# Nanobody substitutions against a Bacteroidota acylphosphatase

Target, an acylphosphatase from Bacteroidota: MNSLTRAGITVSGRVQGVGFRMWVKHQARSLDLSGFVRNCPDGSVYVEAEGGKEHVMQLISLCSTGPERSQVVDISYSFMPPTGTPEFIIR

Starting nanobody, numbered sequentially along the chain: QVQLQESGGGLVQPGGSLRLSCAASGTDASSEFMGWYRQAPGKERELVASIVYESFPNYAESVEGRFTISRDNVKNTLYLQMNSLKPEDTAMYYCRDFERQSWGQGTQVTVSS

Predicted complex (target, then binder):
Amino acid sequence: MNSLTRAGITVSGRVQGVGFRMWVKHQARSLDLSGFVRNCPDGSVYVEAEGGKEHVMQLISLCSTGPERSQVVDISYSFMPPTGTPEFIIR
Amino acid sequence: QVQLQESGGGLVQPGGSLRLSCAASGTDASSEFMGWYRQAPGKERELVASIVYESFPNYAESVEGRFTISRDNVKNTLYLQMNSLKPEDTAMYYCRDFERQSWGQGTQVTVSS
Repeated sequence: MNSLTRAGITVSGRVQGVGFRMWVKHQARSLDLSGFVRNCPDGSVYVEAEGGKEHVMQLISLCSTGPERSQVVDISYSFMPPTGTPEFIIR
Repeated sequence: QVQLQESGGGLVQPGGSLRLSCAASGTDASSEFMGWYRQAPGKERELVASIVYESFPNYAESVEGRFTISRDNVKNTLYLQMNSLKPEDTAMYYCRDFERQSWGQGTQVTVSS
């Protein structure tokens, strides 16, 4: 039985309005991850990603630097129970 | 619970090199995601480099090509090799364990002629 890993990820800084959510979707799909990305009212970006642990960790690392137009100030994450979600979407 | 101790900072001339180390203790398991931040006086703390496992580094644009992050999971040690140092690299450098949300105490790097 293959285990899934799911993480909730919060990225703060100049991360909204810079293509961050579309960029995350592309990275997550290329890593075969499901979940979602959304903007938060406080200006941060929140990501949930589910799949193989190595790929989840790779997405987290990519988010720590973000796309070229972004300025990531901090990143945090925590693991959570997987849900079995089949796709990665922008919310 | 985890203790992070940086070392290897110092005074160096422009164009020089330094290798920072961050030793982790207080747990048997290595964190899988670690990085280096820096903070110059009067500026916000910024990410310099991060690495997942031993294989997937990411770098701030300002240091890419000059700095190399690496780690030794047997020794629980994170490294930052800093080459071609510039005065703009002058800062306190901090080790970050992202999994445990822990910071080291910092090591000063000063690049000055």

The site combines a helical stretch of the target, from Lys53 to Thr65, with a loop and a strand running from Val72 to Phe79. Target Met57, Ile60, Leu62, Ile75 and Tyr77 offer hydrophobic surface, while Ser61, Ser64 and Asp74 offer polar partners. All structures and binding outcomes here are computed predictions, with no measurements behind them.

Every substitution is in the binder, and each mutant is compared with the best design so far, called the reference.

## p.Val52Thr + p.Pro57Ala + p.Asn58Ala

In CDR2, Val52 rests against target Met57, and Pro57 has no steady partner. Binder Asn58 hydrogen-bonds to the backbone of target Ser61 and touches Thr65. Taken together, the substitutions appear to favor predicted binding, and this mutant becomes the reference.

Thr52 and Ala58 retain the packing, Ala57 grazes target Ser61, and the asparagine's hydrogen bond disappears. Binder Tyr37 gains a hydrogen bond to target Asp74, binder Tyr53 leaves target Glu54 and Met57, and the two chains' Glu54 residues meet despite their like charges. The binder may be settling differently, but no single substitution can take the credit.

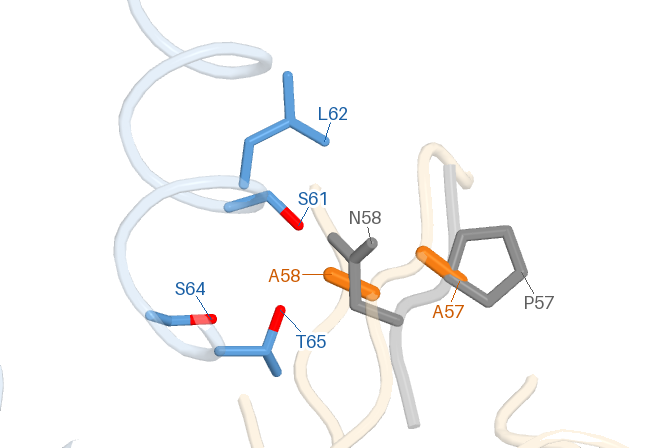
p.Asn58Ala and p.Pro57Ala, with old side chains gray, new ones orange, and target Ser61, Leu62, Ser64 and Thr65 blue. Each close-up shows one of several predicted models, with close polar atoms joined by dashes; the text follows the consensus of the predictions, so the two can differ.

## p.Phe33Ile + p.Phe56Leu + p.Tyr59Ser

Phe33 in CDR1 covers target Met57, Ile60, Ser61 and Tyr77. In CDR2, Phe56 lies against target Gln58, Ser61 and Leu62, while Tyr59 brushes target Thr65. Once the substitutions are introduced, the predicted interaction weakens sharply. No reliable complex emerges, so lost aromatic packing is only a possible cause.

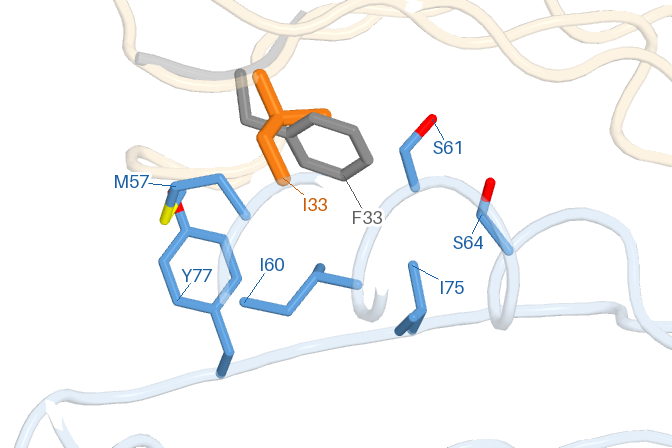
p.Phe33Ile with target Met57, Ile60, Ser61 and Tyr77.

## p.Phe33Leu + p.Ser50Tyr + p.Arg96Val

Phe33 spans the target's helix and strand, CDR2's Ser50 hydrogen-bonds to target Ser61 and Ser64, and CDR3's Arg96 forms a salt bridge with target Asp74. Swapped into the reference, these changes severely impair modelled binding. The binder's placement becomes uncertain. Crowding at position 50 and lost charge at 96 are both plausible causes.

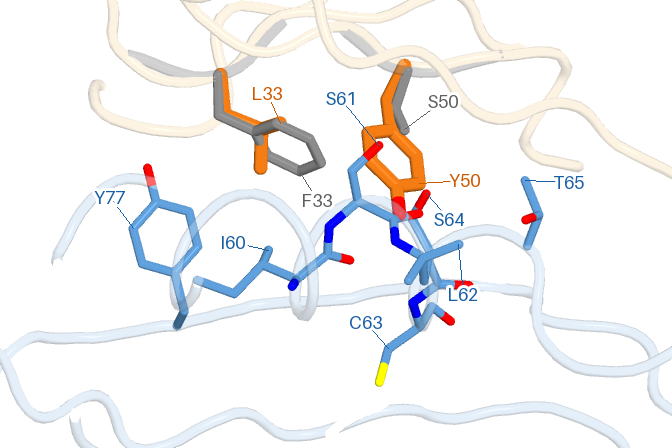
p.Phe33Leu and p.Ser50Tyr, overlaid on the reference pose, with target Ile60, Ser61, Ser64 and Tyr77.

## p.Arg96Tyr

Here only Arg96, the partner of target Asp74, changes. With tyrosine in place, the nanobody is predicted to become a much weaker binder. Its contacts cannot be assigned, but the likely reason is that a neutral ring cannot replace arginine's attraction to a carboxylate.

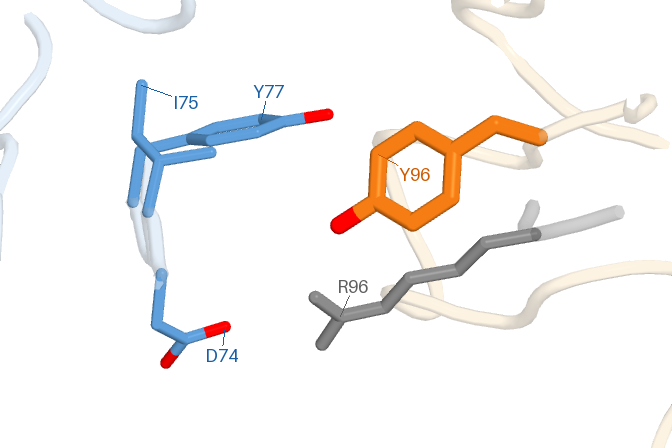
p.Arg96Tyr with target Asp74, Ile75 and Tyr77.

## p.Ser50Ala

Ser50 hydrogen-bonds to target Ser61 and Ser64. In predicted binding, the alanine mutant underperforms the reference. Ala50 only skims those serines, which suggests that the hydroxyl on this small side chain does useful work.

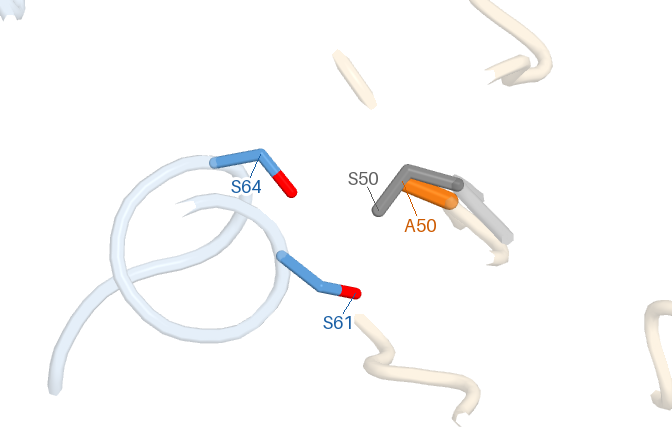
p.Ser50Ala with target Ser61 and Ser64.

## p.Arg96Phe

Phenylalanine replaces the arginine paired with target Asp74. For predicted binding, this is highly detrimental. The model finds no dependable orientation, and the missing positive charge is again a reasonable explanation.

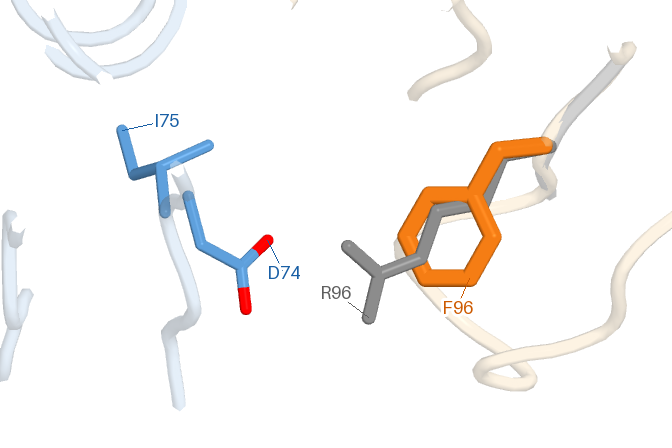
p.Arg96Phe, overlaid on the reference pose, with target Asp74 and Ile75.

## p.Ser50Thr + p.Phe56Met + p.Phe98Tyr

Ser50 and Phe56 engage the target helix around Ser61, while CDR3's Phe98 leans on target Ile75. As a group, the substitutions appear to disfavor computed binding strongly. The new contacts are unresolved. Threonine keeps a hydroxyl but adds a methyl that may fit poorly, though either other change could be responsible.

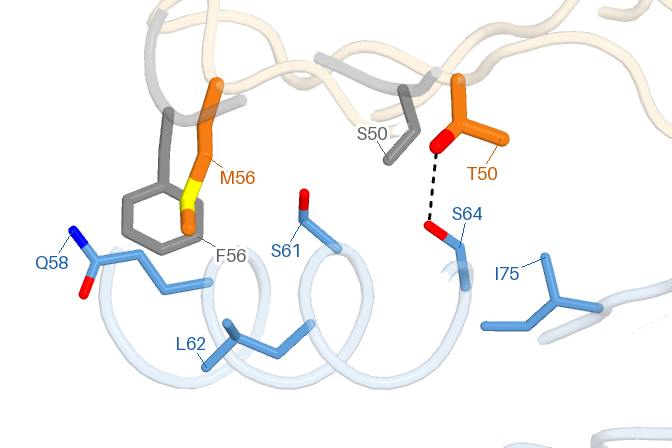
p.Phe56Met and p.Ser50Thr with target Gln58, Ser61, Leu62 and Ser64.

## p.Ala58Phe + p.Tyr59Gln

Ala58 and Tyr59 both meet target Thr65, the tyrosine only lightly. Once both are replaced, the modelled interaction weakens greatly. No trustworthy arrangement results. A bulky ring may not fit where alanine sits, but its effect is not isolated.

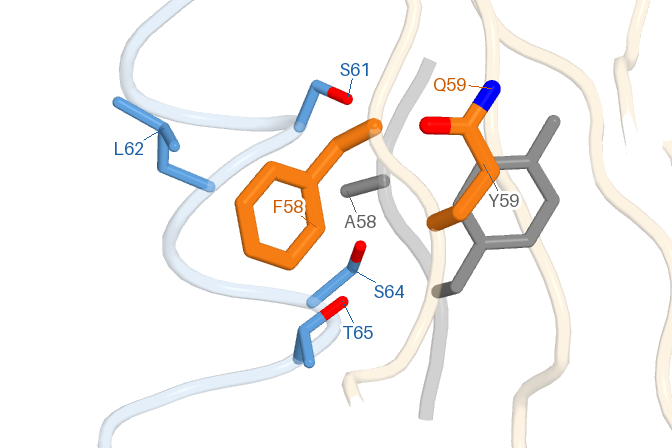
p.Ala58Phe and p.Tyr59Gln with target Ser61, Leu62, Ser64 and Thr65.

## p.Thr52Trp + p.Phe98Tyr

Thr52 contacts target Met57, and Phe98 contacts target Ile75. Placed in the reference, the pair badly impairs predicted binding. The geometry is uncertain: tryptophan might crowd the helix, or tyrosine's hydroxyl might suit its nonpolar neighbor poorly.

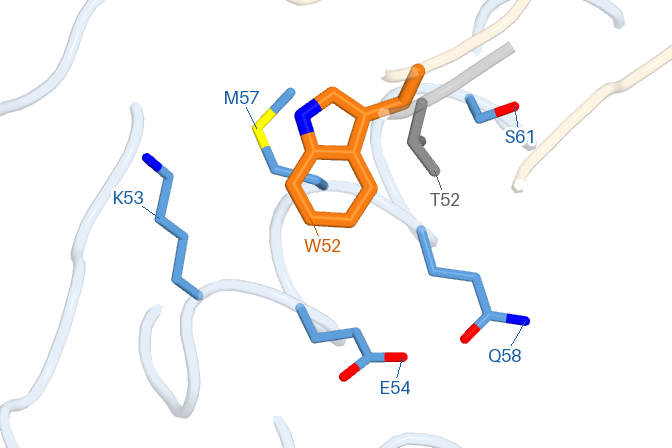
p.Thr52Trp with target Glu54, Met57, Gln58 and Ser61.

## p.Phe98Met

Phe98 sets its ring against target Ile75. With methionine there, the nanobody is expected to bind about as tightly as before, and the reference keeps phenylalanine. Met98 lightly touches target Ile75 and Tyr77, so a flexible hydrophobic chain seems an adequate substitute for the ring.

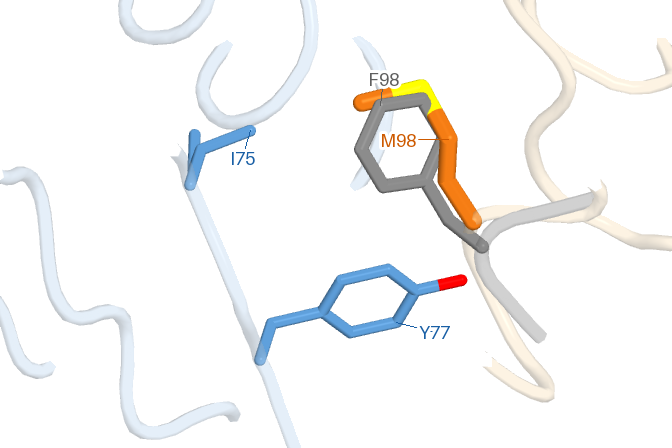
p.Phe98Met with target Ile75 and Tyr77.

## p.Phe33His + p.Phe98Met

Phe33 covers the patch around target Met57 and Ile60, and Phe98 meets target Ile75. This mutant's computed binding falls far below that of the reference, with no well-defined complex. Since p.Phe98Met alone is about neutral, suspicion falls on His33, whose polar ring may suit this largely nonpolar patch poorly.

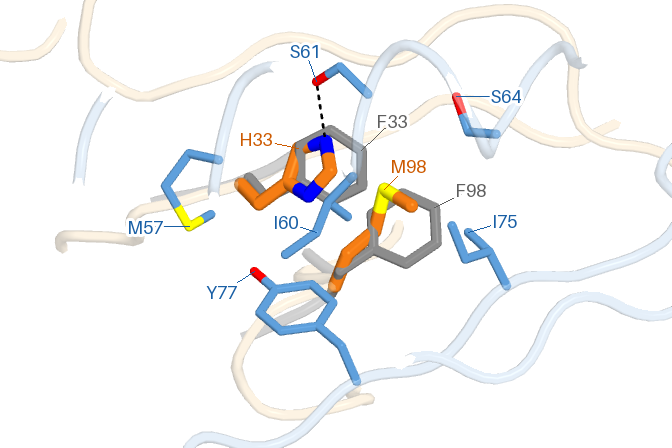
p.Phe33His and p.Phe98Met with target Met57, Ile60, Ile75 and Tyr77.

## p.Phe33His + p.Glu54His

Phe33 sits on that same patch, while CDR2's Glu54 lies against target Glu54. For modelled binding, the pair is strongly detrimental. The binder cannot be placed reliably. Any relief of charge repulsion apparently fails to offset histidine at 33, although His54 may carry its own cost.

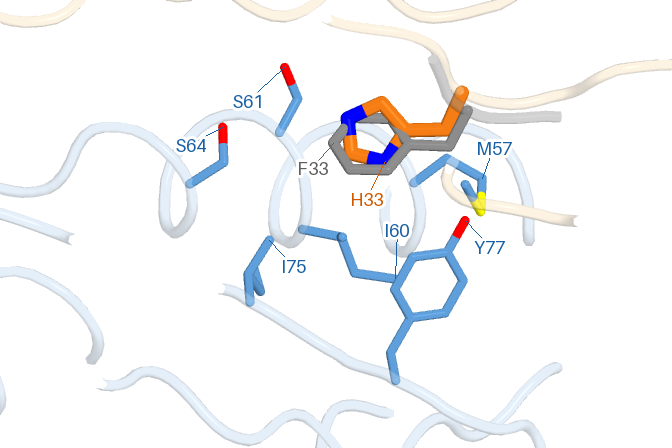
p.Phe33His with target Met57, Ile60, Ser61 and Tyr77.

## p.Phe56Ala + p.Tyr59His

Phe56 covers target Gln58, Ser61 and Leu62, and Tyr59 grazes target Thr65. Together, the substitutions appear to disfavor predicted binding. Ala56 loses target Leu62 and scarcely reaches Gln58 and Ser61, whereas His59 keeps tyrosine's light contact. Reduced packing at 56 is therefore the likelier cause.

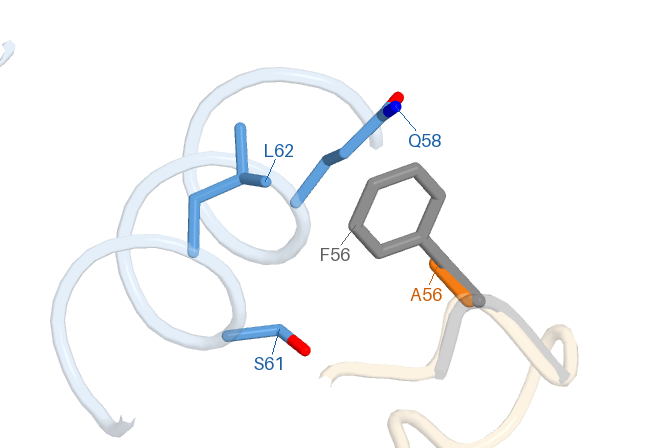
p.Phe56Ala with target Gln58, Ser61 and Leu62.

## p.Arg96His

Arg96 pairs with target Asp74. Once histidine is introduced, the predicted interaction weakens drastically, leaving no clear binding geometry. Histidine is shorter and mostly uncharged at neutral pH, so it probably cannot sustain the salt bridge.

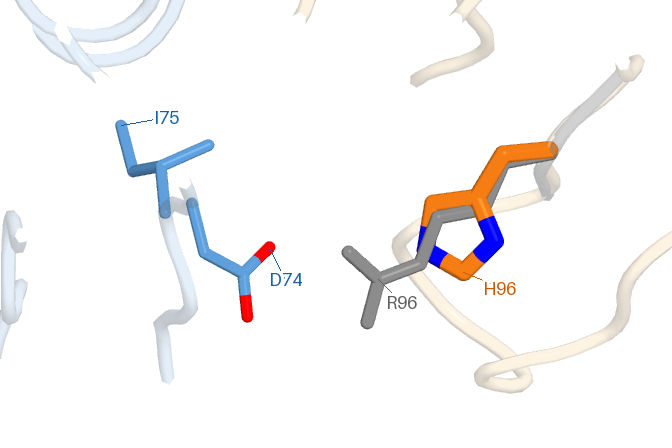
p.Arg96His, overlaid on the reference pose, with target Asp74 and Ile75.

## p.Ala29Ser

Ala29 in CDR1 makes no lasting contact with the target. Swapped into the reference, serine boosts predicted binding and is carried forward. Ser29 has no steady partner either, so contacts do not explain the gain.

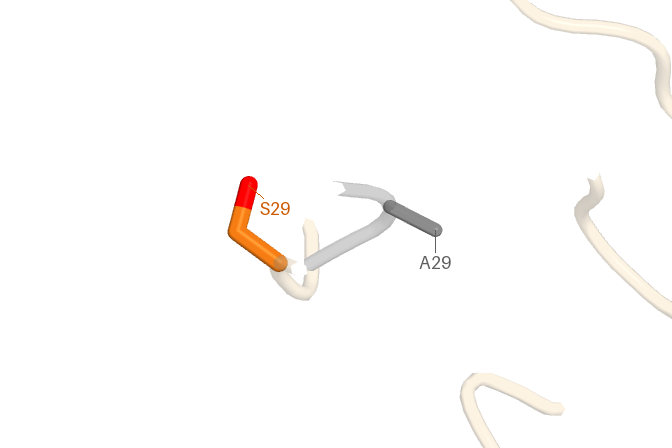
p.Ala29Ser, with no target residue close enough to draw.

## p.Phe33Ile

Phe33 still touches target Met57, Ile60, Ser61 and Tyr77. With isoleucine there, the nanobody becomes a weaker binder in the model. Ile33 keeps target Met57 and Ile60 but loses Ser61 and Tyr77. Elsewhere, binder Ser50 gains a hydrogen bond to the backbone of target Ser61, and binder Phe98 reaches target Ser64. Isoleucine branches close to the backbone, a shape that may fit poorly here.

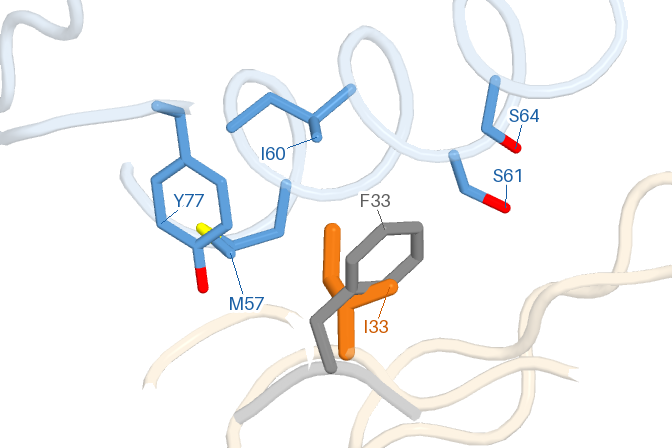
p.Phe33Ile with target Met57, Ile60, Ser61 and Tyr77.

## p.Phe33Leu + p.Tyr53Glu

Phe33 bridges the target's helix and Tyr77, while CDR2's Tyr53 has no stable contact. In predicted binding, this mutant far outperforms the reference and replaces it.

Leu33 packs only against target Ser61, and Glu53 finds no steady partner. However, binder Glu32 now hydrogen-bonds to target Tyr77 and touches Phe79, and framework Glu44 meets target Val73. Leucine may let the binder settle closer to the strand, or Glu53 may act indirectly. Neither is tested alone.

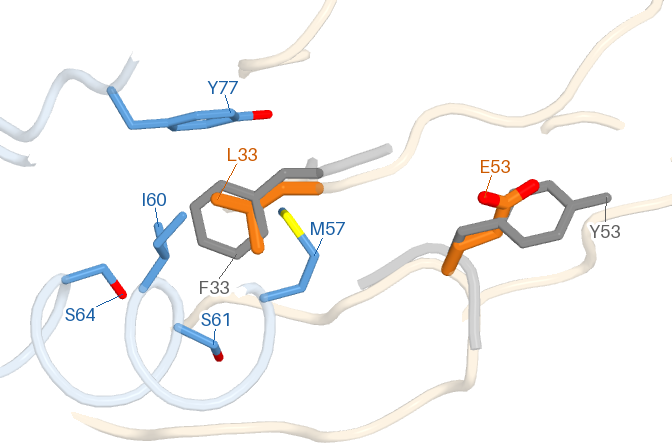
p.Phe33Leu and p.Tyr53Glu with target Met57, Ile60, Ser61 and Tyr77.

## p.Phe56Trp + p.Phe98Leu

Phe56 lies on target Gln58, Ser61 and Leu62, and Phe98 on target Ile75. For computed binding, the pair is severely detrimental.

Trp56 keeps the same partners, while Leu98 only brushes target Ile75 and Tyr77. Framework Leu47 loses its packing and backbone hydrogen bond with target Val72, and binder Tyr37 loses its bond to target Asp74. Binder Leu33 and Leu47 gain target Ile60 and Thr65 respectively, and Arg96 regains a salt bridge to target Asp74 that this reference lacks. The substitutions may shift the framework's hold on the strand.

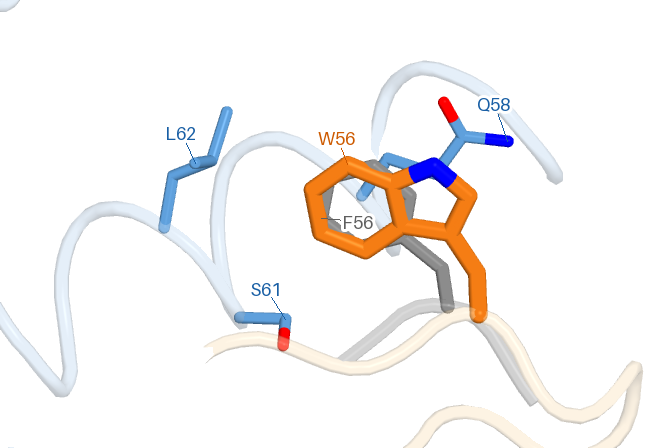
p.Phe56Trp with target Gln58, Ser61 and Leu62.

## What this target wants from a binder

The best design carries p.Ala29Ser + p.Phe33Leu + p.Val52Thr + p.Tyr53Glu + p.Pro57Ala + p.Asn58Ala and is predicted to bind far better than the starting nanobody.

Final sequence: QVQLQESGGGLVQPGGSLRLSCAASGTDSSSELMGWYRQAPGKERELVASITEESFAAYAESVEGRFTISRDNVKNTLYLQMNSLKPEDTAMYYCRDFERQSWGQGTQVTVSS

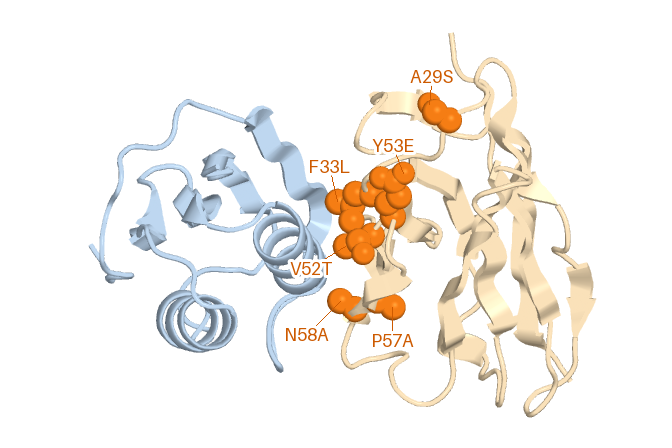
The final complex, with the target pale blue, the binder pale orange, and side chains that differ from the start as orange spheres.

Along the target helix, the predictions favor a small hydroxyl side chain at binder position 50, phenylalanine at 56, and compact residues at 52 and 58. At 33 they favor leucine, at least alongside Glu53. Ser29 helps for reasons the contacts do not reveal.

Along the strand, the framework carries much of the modelled interface. Binder Leu47 pairs its backbone with target Val72, and binder Tyr37 and Arg45 engage target Asp74. CDR1's Glu32 links target Lys53 and Tyr77. None of these binder positions is varied, so their value is inferred from contacts. Near target Ile75, position 98 accepts hydrophobic phenylalanine or methionine.

The predictions also favor keeping Arg96, since every replacement tried fares much worse, although its salt bridge is absent from the final model. They disfavor isoleucine or histidine at 33 and alanine at 50. With less certainty, because these changes come in combinations, they discourage bulky rings at 50, 52 and 58 and any replacement of Phe56.